# Editing a minibinder against a bacterial SRPBCC family protein

Target, an SRPBCC family protein: MPLTLFQGLTSPEQVLSPHRLAREQIVPIPLECVFDFFADAGNLESITPPWLNFRIVTPRPIEMRQGTLIDYVIRWSGIPLRWRTEIREWNPPHKFVDVQLIGPYRLWHHLHEFEECEVGGKPATRMRDVVHYALPATGVSWLAHDLVVRKDLGRIFDFRRDAIDACFGMKGGDANQRIHAQNNA

Starting binder, 70 residues: DDERESVREKVRMLRAAMASPEPPDEIDLLLMLMVAGVLAEMMRDGGFPPRETADLLDEVVGHVRRELAR

The site was largely hydrophobic, built from a helical stretch of the target (V140, L143, A144, L147, V148), strand residues W76 and I79, and nearby loops. The binder met it mainly with helix 2, supported by helix 1. All structures here were predicted, and the binding calls were computed from their interfaces, not measured.

## 1. E26I, M42Q

In helix 2, binder E26 packed on target L3 and T4 and hydrogen-bonded to T4, while M42 grazed L147. The predicted binding call was weakened relative to the running best, still the starting design. I26 only brushed L5, and Q42 remained marginal. Losing the hydrogen bonding with little packing in return may have cost something.

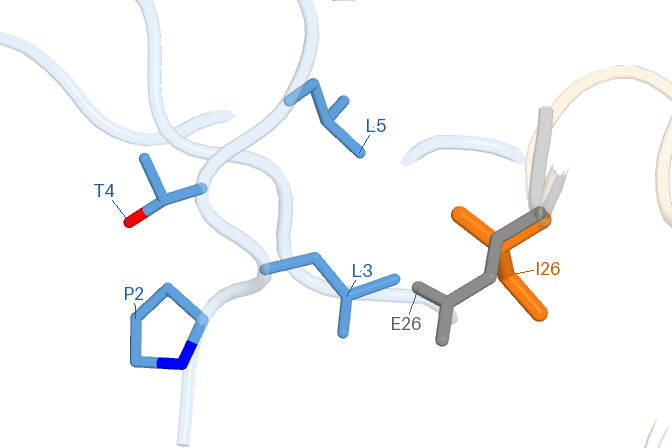
E26I near target L3, T4 and L5, with the old side chain gray, the new one orange and target residues blue. These views use one predicted model apiece and draw its polar contacts as dashes; the text counts only contacts that most of the models share.

## 2. D25Y, M34Y, M42I

Binder loop residue D25 lay against target F6, M34 in helix 2 against W76 and V148, and M42 just reached L147. For this variant, predicted binding deteriorated sharply. The binder could not be placed reliably, so no contacts explained the loss.

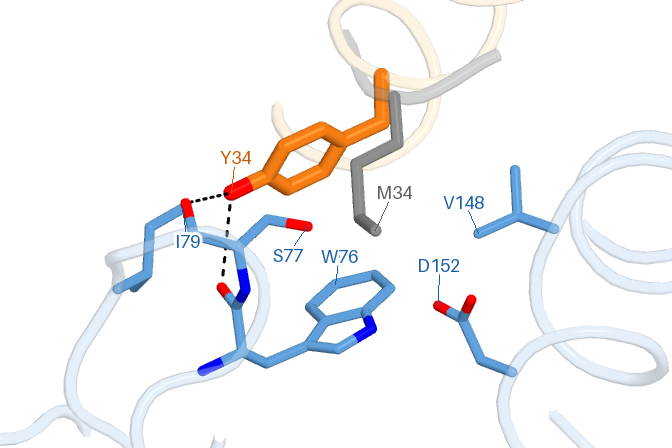
M34Y near target W76, S77, V148 and D152.

## 3. K10H, A17S

In helix 1, binder K10 rested on target L143 and L147, and A17 on G139 and V140. According to the prediction, these edits made the binder much worse at holding the target. Its position was uncertain. Lysine's long aliphatic stem may suit the leucines better than a histidine ring.

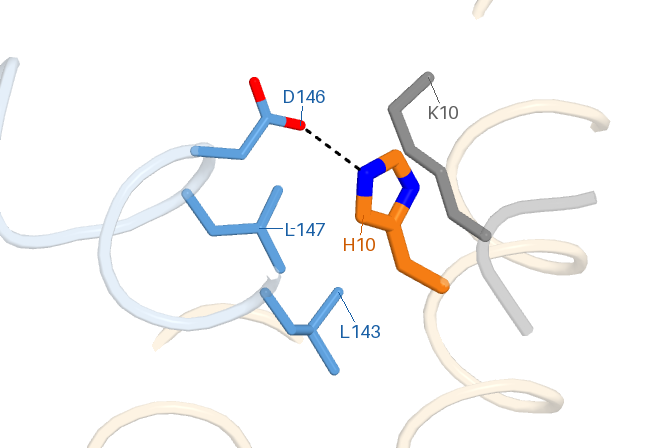
K10H near target L143, D146 and L147.

## 4. A17T, I27K, M42F

Binder A17 touched target G139 and V140, and M42 skimmed L147. I27, early in helix 2, nestled among L5, F6, P104 and P136. All told, the variant was predicted to bind far more weakly. No dependable complex emerged, though a charge in I27's nonpolar pocket was a plausible liability.

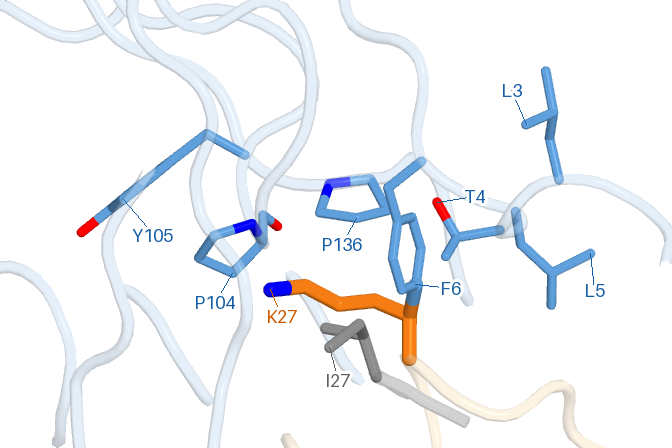
I27K near target L5, F6, P104 and P136.

## 5. K10A, I27W

Binder K10 covered target L143 and L147, and I27 occupied the pocket by P104 and P136. If tested, this variant would be expected to finish far behind the running best. The model settled on no trustworthy arrangement. Alanine may have been too short, or tryptophan too bulky.

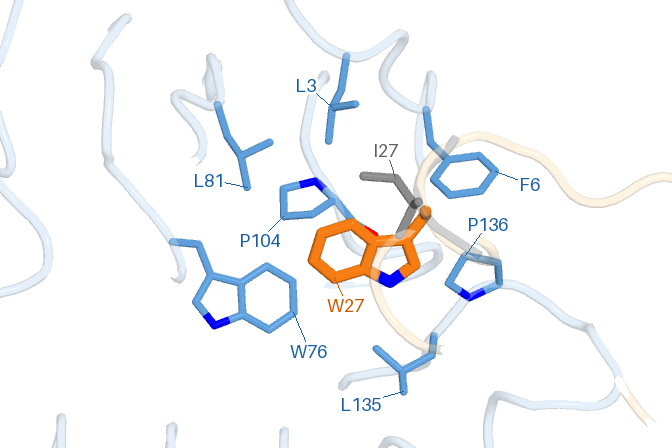
I27W, overlaid on the earlier design's pose, near target F6, W76, P104 and P136.

## 6. D28T, G46L

In helix 2, binder D28 packed on and hydrogen-bonded to target T138, while G46 had no steady partner. The computed binding call was improved, making this the running best.

T28 kept the packing without the hydrogen bond, L46 stayed off the target, and A17 lost G139. The contacts did not explain the gain. Removing a charge beside a nonpolar surface, or stiffening the helix by replacing glycine, might have helped.

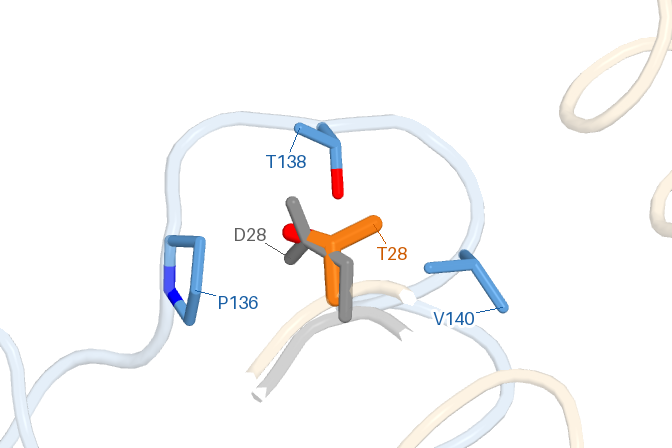
D28T near target P136, T138 and V140.

## 7. S6A, E26I, M34R

Binder S6, in helix 1, had no lasting target contact. E26 hydrogen-bonded to target T4, and M34 now leaned on V148. For this variant, binding was predicted to improve, and all three edits were carried forward.

R34 retained V148, packed on and hydrogen-bonded to S77, and formed a salt bridge with D152, despite the nearby positive R155. Arginine's nonpolar stem and charged tip probably suited this boundary between hydrophobic and polar surface. A6 stayed clear, I26 packed on L3, and A17 regained G139. Since E26I also appeared in variant 1, which lost ground, R34 was the likelier contributor.

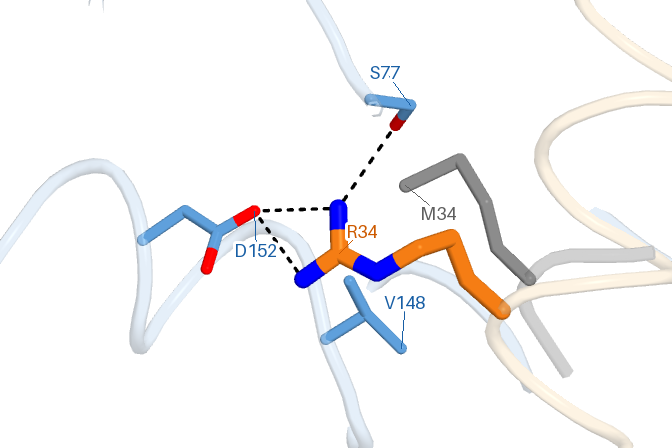
M34R near target S77, V148 and D152.

## 8. L31I, V35W

Midway along helix 2, binder L31 sat against target W76, L135 and A144, and V35 against L143 and A144. The prediction made this binder much worse at holding the target. It yielded no credible binding geometry. Tryptophan may have found too little room against the target helix, though isoleucine's different branching could also have mattered.

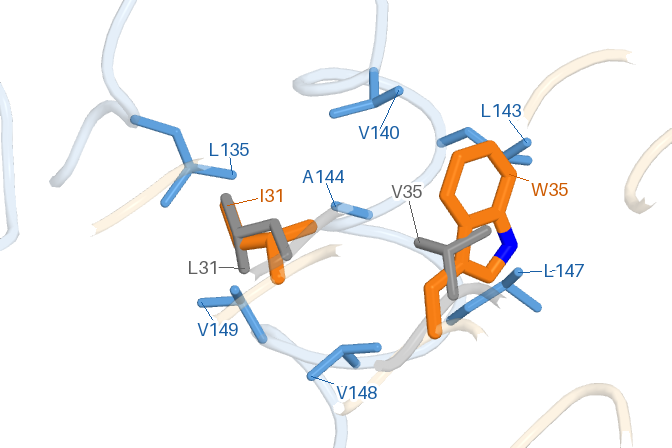
L31I and V35W near target L135, L143, A144 and L147.

## 9. L30R, L31Y, V38S

In helix 2, binder L30 packed on target W76 and I79, L31 on W76, L135 and A144, and V38 on L147. Overall, the variant was computed to bind more weakly.

R30 and S38 kept their partners, while Y31 traded L135 for V148 and V149. Binder T28 shifted from T138 to A137, and M32 lost V140. The larger ring may have displaced the helix, and all three edits brought polar groups to nonpolar surface.

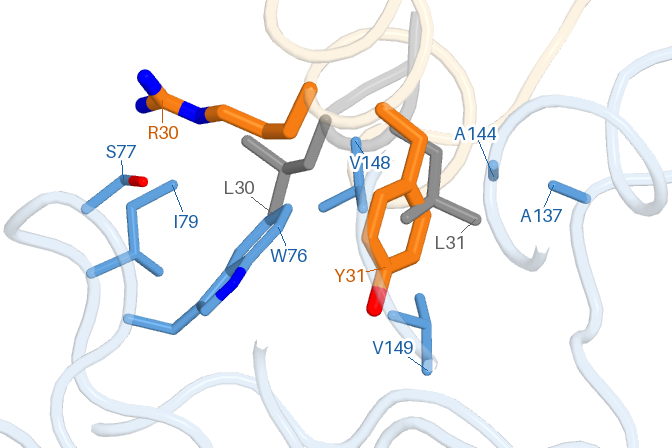
L31Y and L30R near target W76, I79, A144 and V149.

## 10. L31F, R34H

Binder L31 touched target W76, L135 and A144, while R34 engaged S77, V148 and D152. In a test, this variant would be expected to trail the running best by a wide margin.

F31 added V140 and V149, but binder I27 lost P136. H34 packed on W76 and V148 and kept the S77 hydrogen bond, without the salt bridge. Wider aromatic contact apparently could not offset these losses.

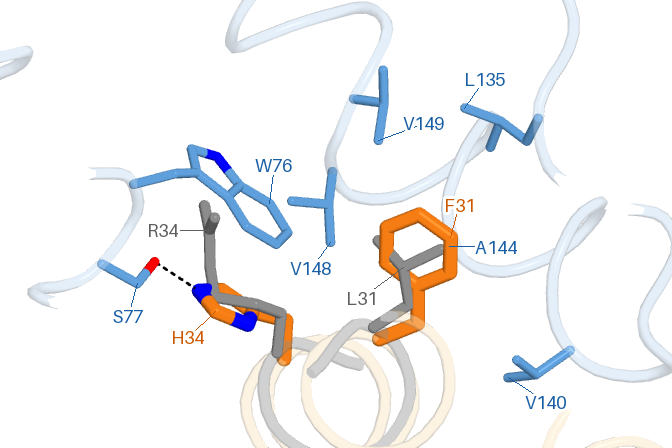
L31F and R34H near target W76, S77, V140 and V149.

## 11. R34Q, L39T

Binder R34 linked to target S77 and D152, and L39, further along helix 2, packed on L147. The predicted call was greatly weakened relative to the running best. Q34 lay on W76 and V148 with neither polar link, and T39 hardly reached L147. Both replacements were shorter, and either loss could have been responsible.

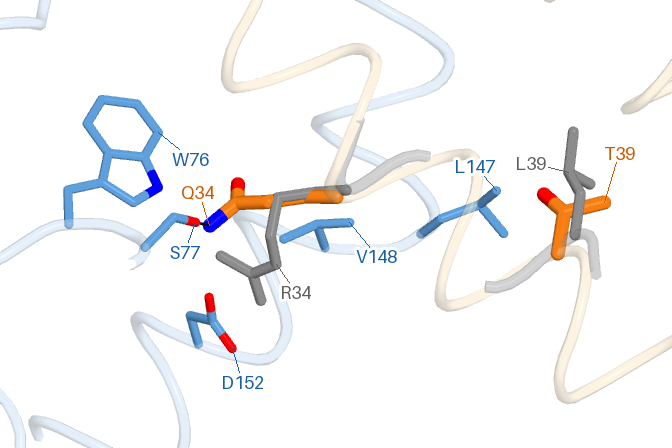
R34Q and L39T near target S77, L147, V148 and D152.

## 12. A16E, I27T, R34M

Binder A16, in helix 1, had no steady contact. I27 now touched target L5, W76, P104 and P136, and R34 paired with S77 and D152. For this variant, modelled binding deteriorated.

E16 stayed off the target. T27 hydrogen-bonded to the P104 backbone but lost L5, and M34 packed on W76, S77 and V148 without polar bonds. The new hydrogen bond probably did not repay the lost packing and salt bridge.

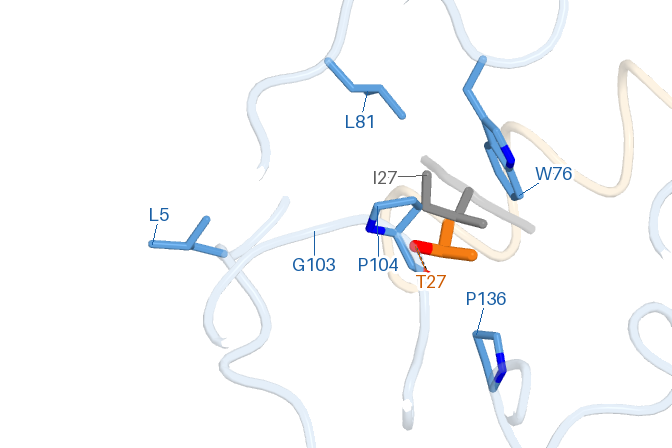
I27T near target L5, W76, P104 and P136.

## 13. K10L, T28A, V38A

Binder K10 spanned target L143 and L147, T28 touched T138, and V38 met L147. According to the prediction, the edits left the binder worse at holding the target. A28 kept T138, but L10 reached only L143, A38 merely brushed L147 and V148, and binder I26 lost L3. Thinner coverage of L147 was a likely cause.

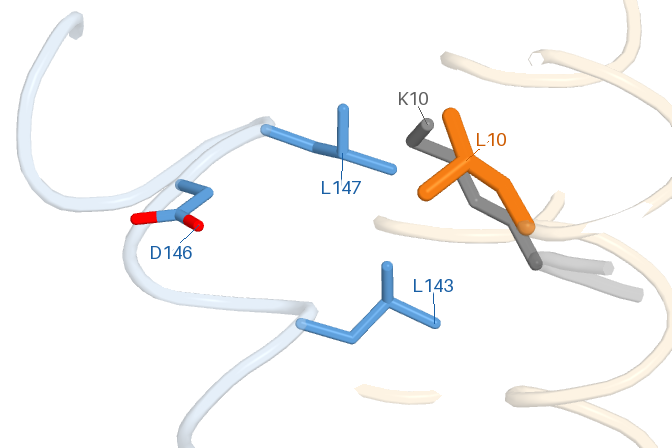
K10L near target L143, D146 and L147.

## 14. I27L, R34Y

Binder I27 filled the pocket of target L5, W76, P104 and P136, and R34 bridged S77 and D152. Taken together, these edits were predicted to weaken binding severely. The complex was too uncertain to read. Tyrosine could not supply a salt bridge, so the milder I27L edit could not be judged alone.

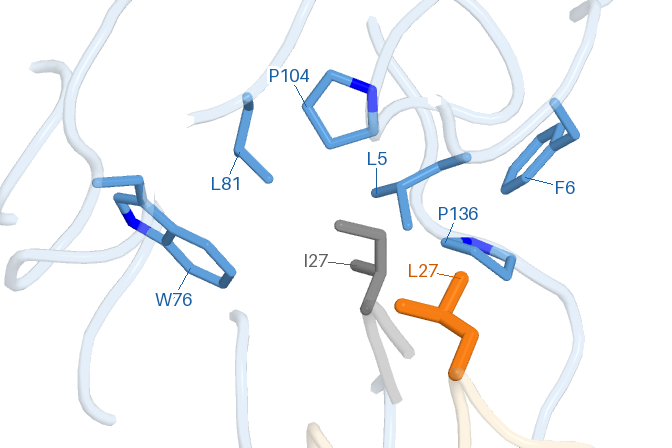
I27L near target L5, W76, P104 and P136.

## 15. L30D, R34G

Binder L30 covered target W76 and I79, beside R34's contacts with S77, V148 and D152. If tested, the variant would be expected to land well behind the running best.

D30 hydrogen-bonded to W76 and S77 but gave up I79. G34 scarcely touched V148, and binder L31 lost W76. The new polar bonds seemed a poor exchange for the packing and salt bridge, and glycine may have loosened the helix.

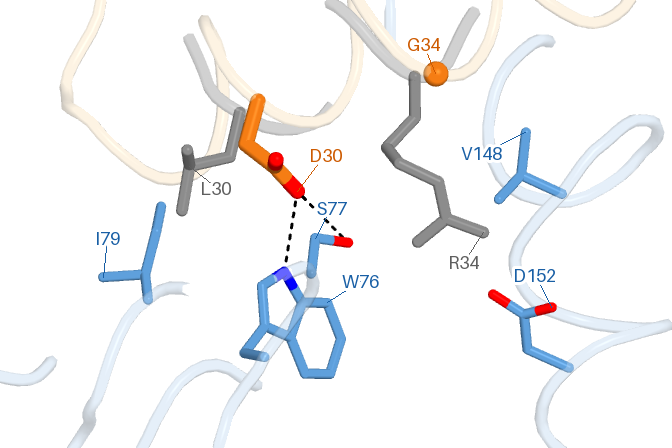
L30D and R34G near target W76, S77, I79 and D152.

## 16. L30I, V35T

Binder L30 lay on target W76 and I79, and V35 on L143 and A144. The computed binding call was improved, and both edits were kept.

I30 held the same partners, while T35 retained only L143. Binder D25 gained P136 and I26 gained L5, though A17 lost G139. These similarly sized replacements may have let the binder settle closer to the target loops, but the contacts gave no clear explanation.

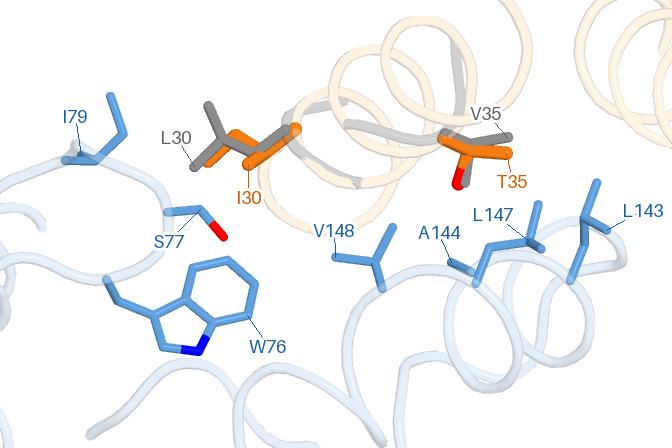
V35T and L30I near target W76, I79, L143 and A144.

## What this target wants from a binder

Variant 16 was the best overall, predicted to bind far better than the start, with a confidently modelled interface. It carried S6A, E26I, D28T, L30I, M34R, V35T and G46L.

Final binder: DDEREAVREKVRMLRAAMASPEPPDIITLILMLRTAGVLAEMMRDLGFPPRETADLLDEVVGHVRRELAR

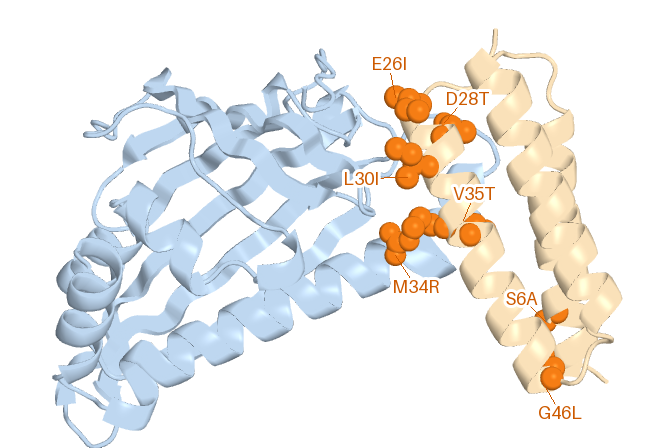
The final complex, with the target pale blue, the binder pale orange and side chains that differ from the start as orange spheres.

Edits always came in groups, so individual preferences remained inferences. The predictions favored an aliphatic core on binder helix 2: I27 in the pocket by target P104 and P136, I30 on W76 and I79, and L31 on W76, L135 and A144. At its polar edge they favored R34, reaching S77 and D152. Every variant that replaced this arginine fell behind.

They also favored compact threonines at binder positions 28 and 35, and side chains long enough to cover target L143 and L147, supplied by K10, M13, V38 and L39. They disfavored variants with charges at 27 or 30, aromatic rings at 27, 31, 34 or 35, or shorter side chains facing L147.